Designing a nanobody against a bacterial acyl carrier protein

This site on a bacterial acyl carrier protein mixes acidic side chains with exposed aromatic and aliphatic ones, spread over helices and loops. A binder has to cover the greasy patches while leaving the neighbouring charges either in water or beside a suitable partner.

Target sequence: MQEKLLDIINSIKRNKFEDQFLELKPEQQLREDLNFDSFDLAELTVKIEEEFGVDIFEDGLVNSVHEIYAKL

Starting nanobody (VHH): DVQLVESGGGLVQPGGSLRLSCAASGRTDNTASRGWFRQAPGKAREFVVAINRDGDTRDAVSLEGRFTISRDNAKNTVYLQINSLRPEDTAVYYCASIDAVYDYSTGRYLWGMYWGQGTLVTVSS

All structures and outcomes here come from computational prediction and assessment of the interface, not from measurement. Residues are numbered sequentially along each chain, without an antibody numbering scheme.

At the start, the nanobody's framework lies against a target helix, its CDR2 loop gathers around target Phe39, and its CDR3 loop reaches the target segments around Arg31 and Leu61. Each trial edits the nanobody, beginning from the best design so far, and edits are carried forward only where stated.

Trial 1. Ile51→Trp in CDR2 and Leu110→Val in CDR3 are together predicted to be deleterious. Position 51 only grazes target Phe39 either way, and valine keeps leucine's contacts with target Leu61 and Asn63. Nearby, however, binder Arg108 and Tyr109 let go of target Glu32, and binder Trp111 leaves target Leu30. CDR3 may sit less snugly, though either edit could be responsible.

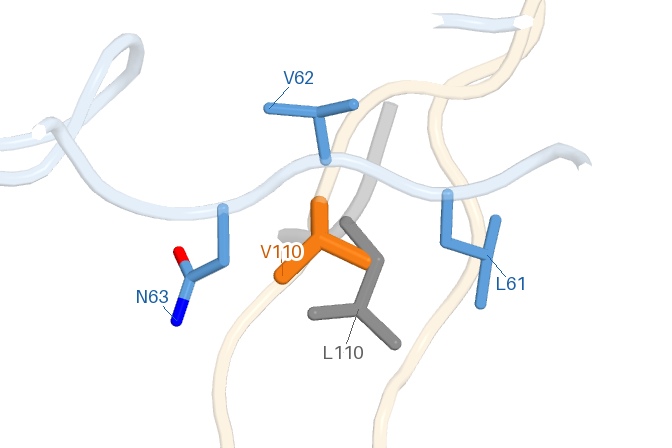
Leu110→Val beside target Leu61, Val62 and Asn63, with the old side chain gray, the new one orange and target residues blue. Dashes in these pictures mark polar contacts in a single prediction; only those that persist from model to model count as bonds in the text.

Trial 2. With Ser33→Ile in CDR1 and Arg58→Tyr in CDR2, predicted binding is much weaker. Before the edits, Ser33 hydrogen-bonds to target Ser38, while Arg58 forms salt bridges with target Asp37 and Asp40 and leans on target Phe39. Isoleucine has no hydroxyl and tyrosine no positive charge, so lost polar pairing is a plausible cause. The variant cannot be placed reliably on the target, leaving its contacts unknown.

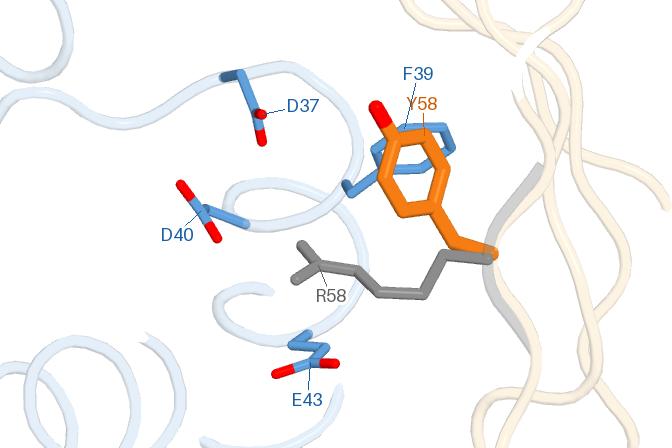
Arg58→Tyr, with the variant laid onto the earlier design's pose, near target Asp37, Phe39, Asp40 and Glu43.

Trial 3. Leu110→Ile is predicted to be neutral. Isoleucine still covers target Leu61 and Asn63 and also reaches Val62 between them. Elsewhere, binder Trp111 gains a hydrogen bond to the backbone of target Phe36 but leaves target Leu30, and binder Tyr109 loses its backbone hydrogen bond to target Glu32. A hydrophobic side chain of the same size seems to rearrange contacts without net gain.

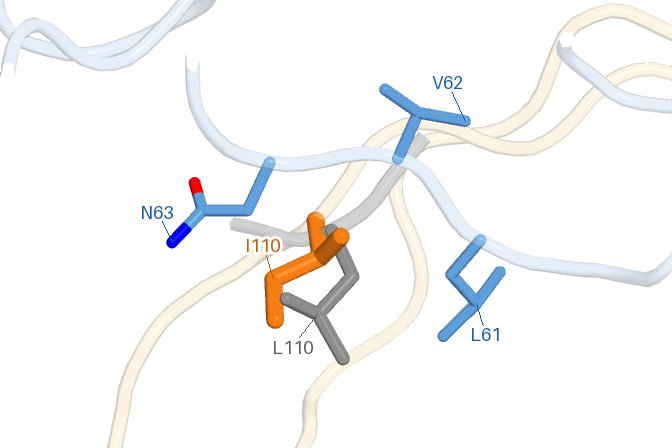
Leu110→Ile with target Leu61, Val62 and Asn63.

Trial 4. Arg58→Leu, paired with Tyr114→Thr in CDR3, gives a poorer predicted binder. Leucine preserves the contact with target Phe39 but cannot form arginine's salt bridges to target Asp37 and Asp40. Position 114 gives up only a glancing touch on target Leu61. The missing charge pairing is the likelier cause, although the edits are not separated.

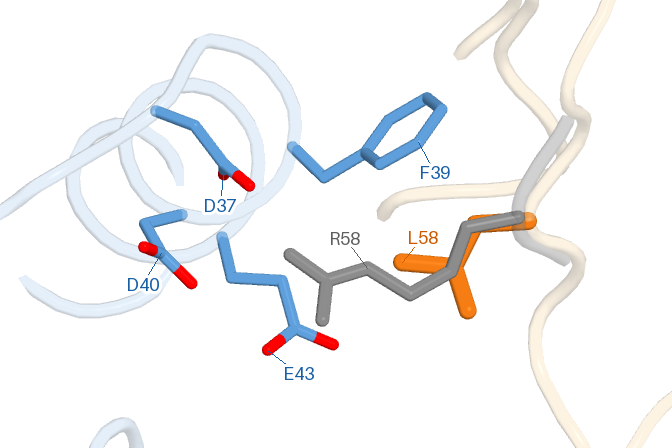
Arg58→Leu with target Asp37, Phe39, Asp40 and Glu43.

Trial 5. Thr57→Ile in CDR2 and Ile98→Tyr in CDR3 make predicted binding weaker. Position 57 stays at the fringe of target Phe39, and tyrosine rests on target Ser38 just as Ile98 does. The larger ring finds no new partner, while binder Val101 loses target Leu61 and binder Arg108 loses target Glu32. Accommodating the extra bulk may disturb the rest of CDR3.

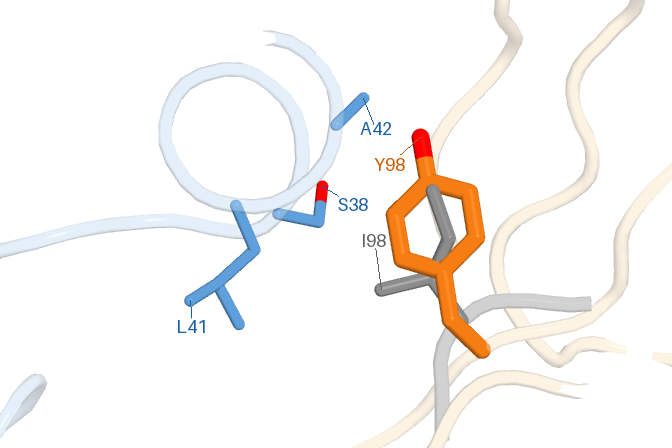
Ile98→Tyr with target Ser38, Leu41 and Ala42.

Trial 6. Ile98→Leu and Trp111→Tyr, both in CDR3, are predicted to be deleterious. Trp111 nestles among target Leu30, Arg31, Asp37, Ser38, Leu41 and Phe57. Tyrosine keeps the backbone hydrogen bond with target Val62, adds a hydrogen bond to target Arg31 and touches target Asn63, but no longer reaches target Asp37, Ser38 or Phe57. Leu98 adds contact with target Leu41. The gains apparently do not replace the coverage of tryptophan's broad double ring.

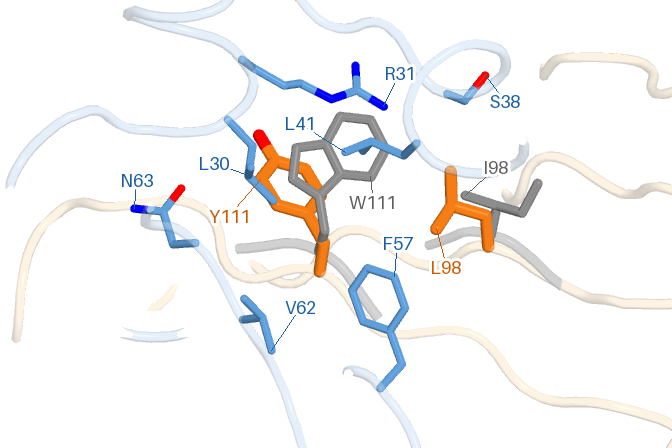
Trp111→Tyr and Ile98→Leu among target Leu30, Arg31, Ser38, Leu41, Phe57, Val62 and Asn63.

Trial 7. Ser33→Gln with Trp111→Val yields a far poorer predicted binder. Glutamine retains the hydrogen bond to target Ser38 and also meets target Phe39, but valine keeps only target Phe57 from tryptophan's partners. The nanobody shifts on the target, and the salt bridge from framework Arg45 to target Glu49 breaks, although binder Arg108 finds one with target Glu67. This suggests that Trp111 anchors the whole orientation.

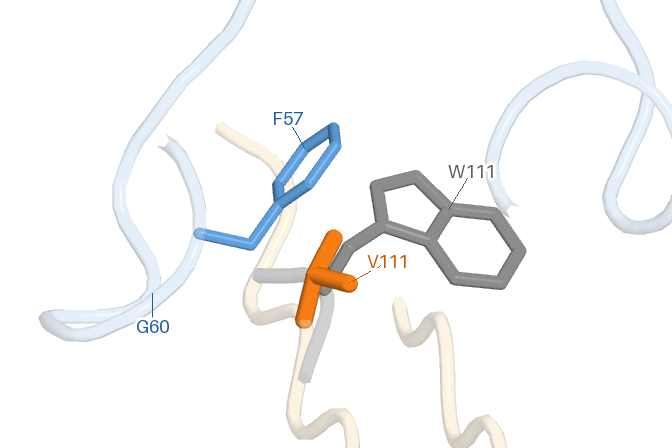
Trp111→Val near target Phe57 and Gly60, with the old binder laid onto the new pose.

Trial 8. After Ile98→Leu and Gly112→Ser in CDR3, predicted binding is weaker. Leu98 again adds target Leu41, and serine, like glycine, only skims target Phe57 and Leu61. Binder Trp111 loses target Leu30, and binder Arg108 loses target Glu32. Glycine may permit a backbone shape that seats the adjacent tryptophan, but Leu98 is also present in trial 6 and could contribute to both losses.

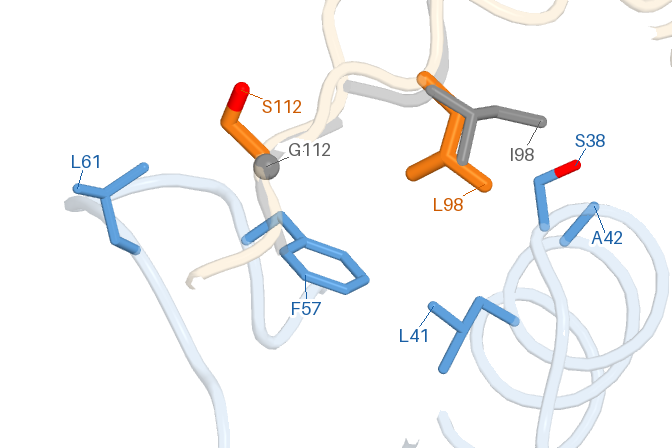
Ile98→Leu and Gly112→Ser with target Ser38, Leu41, Ala42, Phe57 and Leu61.

Trial 9. Asn52→Asp in CDR2 and Met113→Ile in CDR3 are predicted to be neutral. Aspartate lies against target Phe39 as asparagine does, and isoleucine takes over methionine's contacts with target Thr45 and Phe57. Both replacements roughly preserve size, which may be why they are tolerated despite the added negative charge.

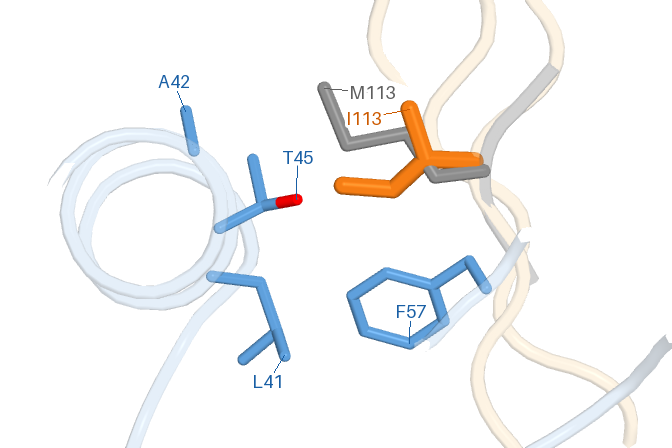
Met113→Ile with target Leu41, Ala42, Thr45 and Phe57.

Trial 10. Arg58→Asp alone is predicted to be deleterious. Contact with target Phe39 survives, but the salt bridges to target Asp37 and Asp40 disappear, and binder Arg108 parts from target Glu32. This single edit shows that position 58 matters in the predictions. The probable reason is that an acid now faces an acidic patch where arginine offers a complementary charge.

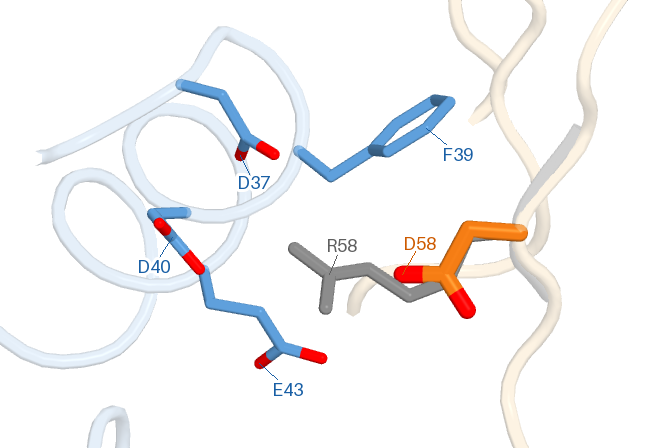
Arg58→Asp with target Asp37, Phe39, Asp40 and Glu43.

Trial 11. Asn52→Val, combined with Tyr109→Arg in CDR3, makes predicted binding much weaker. Valine maintains the contact with target Phe39. Tyr109 lies against target Arg31, so its replacement brings like charges together, and its backbone hydrogen bond moves from target Glu32 to Asn63. Binder Leu110 also loses target Asn63, while binder Trp111 trades target Ser38 for Asn63. Repulsion may be unsettling the loop, though the valine could share the blame.

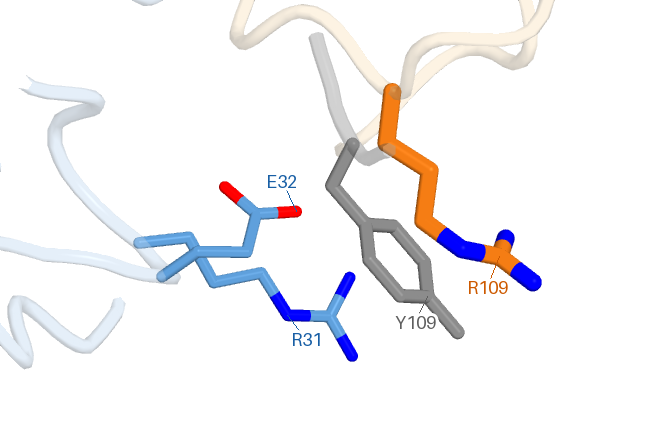
Tyr109→Arg with target Arg31 and Glu32.

Trial 12. The CDR3 edits Tyr104→Ser and Arg108→Lys leave predicted binding about the same. Position 104 has no lasting contact with the target in either form. Lysine keeps arginine's contact with target Gln29 but drops the one with target Glu32. That contact therefore looks dispensable, and its loss is unlikely by itself to explain the earlier setbacks.

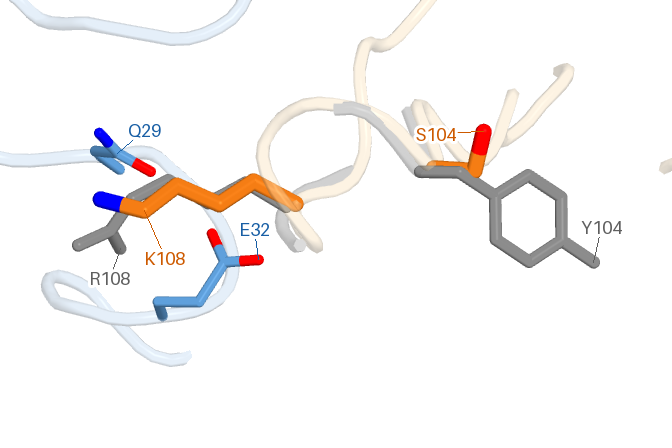
Arg108→Lys and Tyr104→Ser with target Gln29 and Glu32.

Trial 13. Arg58→Tyr and Tyr114→Trp are together predicted to be neutral. Tyr58 gives up the salt bridges but stays on target Phe39 and gains packing and a hydrogen bond with target Glu43. Trp114 settles against target Leu61, which the original tyrosine scarcely reaches. These gains may offset the lost charge pairing. Since Tyr58 is tolerated here, the large drop in trial 2 may owe more to Ser33→Ile, or to that particular combination.

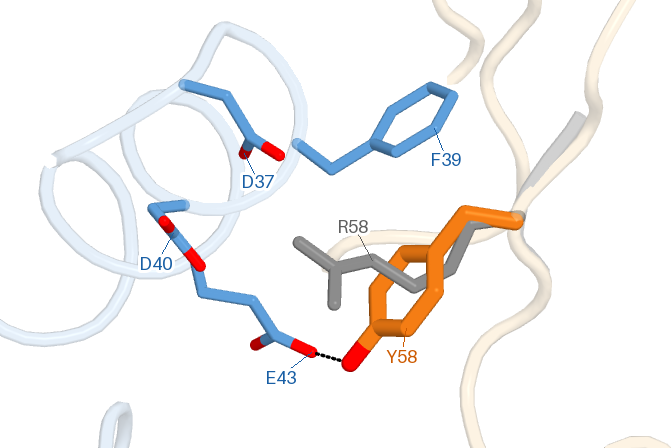
Arg58→Tyr with target Asp37, Phe39, Asp40 and Glu43.

Trial 14. Asp29→Phe in CDR1 and Leu110→Tyr are predicted to be beneficial, and both enter the best design so far. Position 29 makes no consistent target contact before or after. Tyr110 spans target Leu61, Val62 and Asn63, and binder Tyr109 gains a backbone hydrogen bond to target Asn63. Isoleucine reaches the same residues in trial 3 without benefit, so any advantage of tyrosine may lie in its broader, flatter surface. An indirect contribution from Phe29 remains possible.

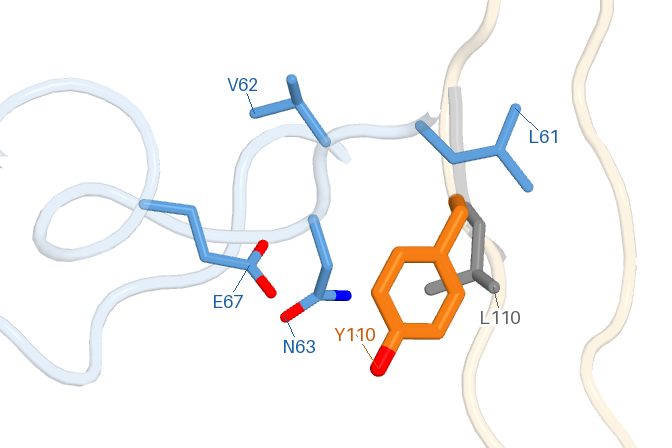
Leu110→Tyr with target Leu61, Val62, Asn63 and Glu67.

Trial 15. Ala100→Gly and Tyr102→Thr in CDR3 give a better predicted binder, and both are carried forward. Ala100 only brushes target Arg31, Tyr102 has no stable partner on the target, and neither replacement gains one. Binder Arg108, however, now hydrogen-bonds to target Asn63. The edited residues' own contacts do not explain the gain; smaller side chains may let the loop settle differently.

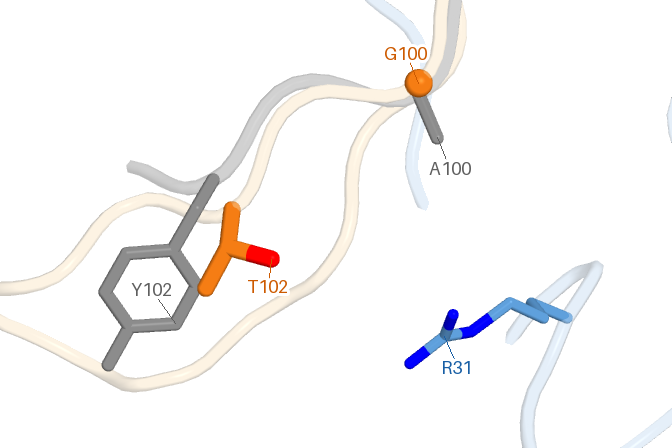
Ala100→Gly and Tyr102→Thr with target Arg31.

Trial 16. With Tyr110→Gly, predicted binding is weaker than for the best design so far. Without the ring, position 110 hardly meets target Leu61, Val62 or Asn63, and the hydrogen bond from binder Arg108 to target Asn63 goes too. This isolated edit supports a role for Tyr110, probably in covering the target loop and steadying nearby binder residues.

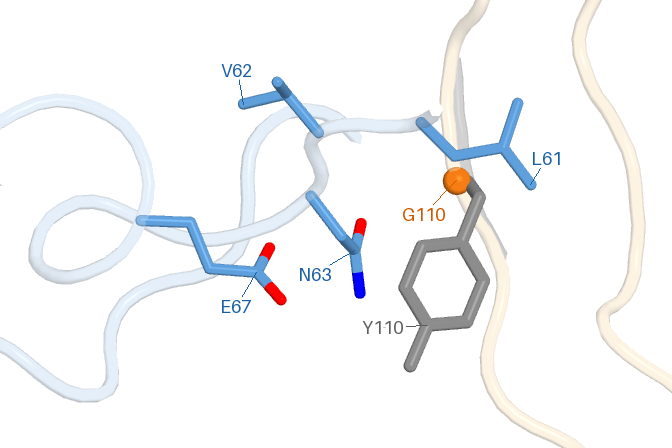
Tyr110→Gly with target Leu61, Val62, Asn63 and Glu67.

Trial 17. Tyr109→Arg on its own is predicted to be deleterious. Arginine keeps the contact with target Arg31 and the backbone hydrogen bond to target Asn63, and even adds a salt bridge to target Glu32. Yet its positive charge sits close to that of target Arg31, and binder Asp56 loses target Phe39. As in trial 11, repulsion is a likely cost, here apparently outweighing a new salt bridge.

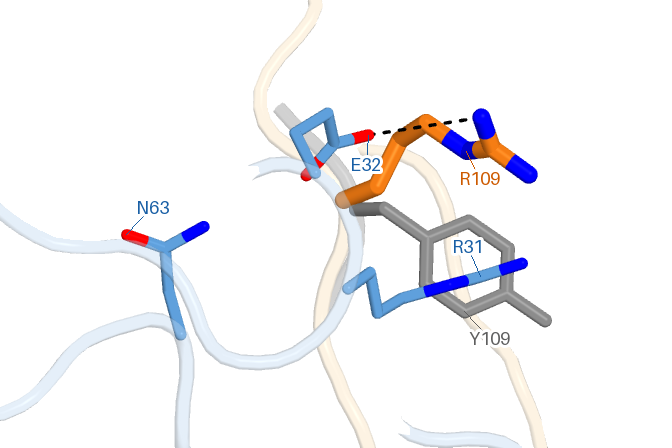
Tyr109→Arg with target Arg31, Glu32 and Asn63.

Trial 18. Asp99→Tyr in CDR3 makes predicted binding stronger and joins the best design so far. The aspartate has no persistent target contact, whereas tyrosine lies against target Leu61 with no other contacts changing. The ring probably buries more of this hydrophobic side chain, and removing a negative charge near an acidic target may also help.

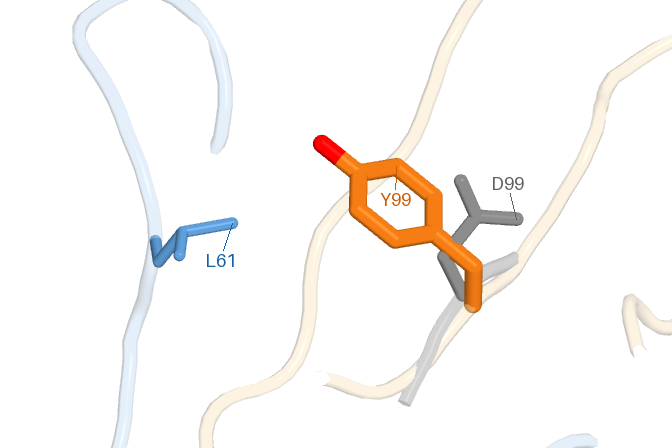
Asp99→Tyr with target Leu61.

Trial 19. Asn52→Trp and Gly112→Trp are predicted to be strongly deleterious. In the best design so far, Asn52 rests on target Phe39 and Gly112 lies at the edge of target Phe57 and Leu61. No dependable placement emerges for the variant, so new contacts cannot be described. Crowding by one or both large rings is a reasonable guess.

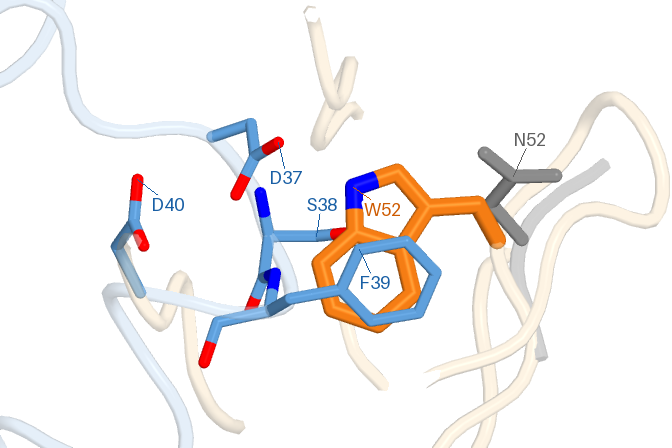
Asn52→Trp, with the variant laid onto the earlier design's pose, near target Asp37, Ser38, Phe39 and Asp40.

The best design overall is that of trial 18, a far better predicted binder than the starting nanobody, with a confidently modelled interface. It carries Asp29→Phe, Asp99→Tyr, Ala100→Gly, Tyr102→Thr and Leu110→Tyr.

Final sequence: DVQLVESGGGLVQPGGSLRLSCAASGRTFNTASRGWFRQAPGKAREFVVAINRDGDTRDAVSLEGRFTISRDNAKNTVYLQINSLRPEDTAVYYCASIYGVTDYSTGRYYWGMYWGQGTLVTVSS

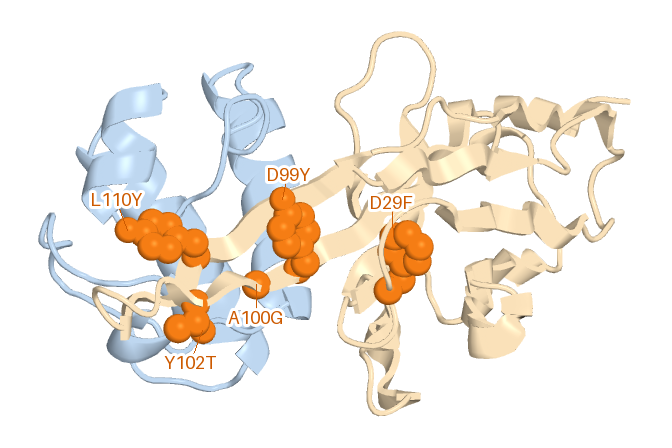
The whole final complex, with the target pale blue, the binder pale orange and side chains that differ from the start shown as orange spheres.

Against this target, the predictions favor an aromatic CDR3 surface built around Trp111, which sits among target Leu30, Arg31, Leu41 and Phe57 and pairs its backbone with target Val62. Tyrosines at binder positions 99 and 110 cover the target loop around Leu61, and uncharged Tyr109 suits target Arg31. In CDR2, modestly sized side chains surround target Phe39, and position 58 does best with a hydrogen-bond donor for the nearby target acids: arginine, or tyrosine when accompanied by binder Trp114. Binder Ser33 supplies a hydrogen bond to target Ser38. Framework Phe37, Phe47 and Arg45 lie along the target helix from Ala42 to Glu49, though no edit tests them.

The predictions disfavor an acid at binder position 58, arginine at 109 and removal of the side chain at 110. On the less certain evidence of paired edits, they also disfavor shrinking Trp111, enlarging Ser33 or Gly112, and replacing Ile98 with leucine or tyrosine.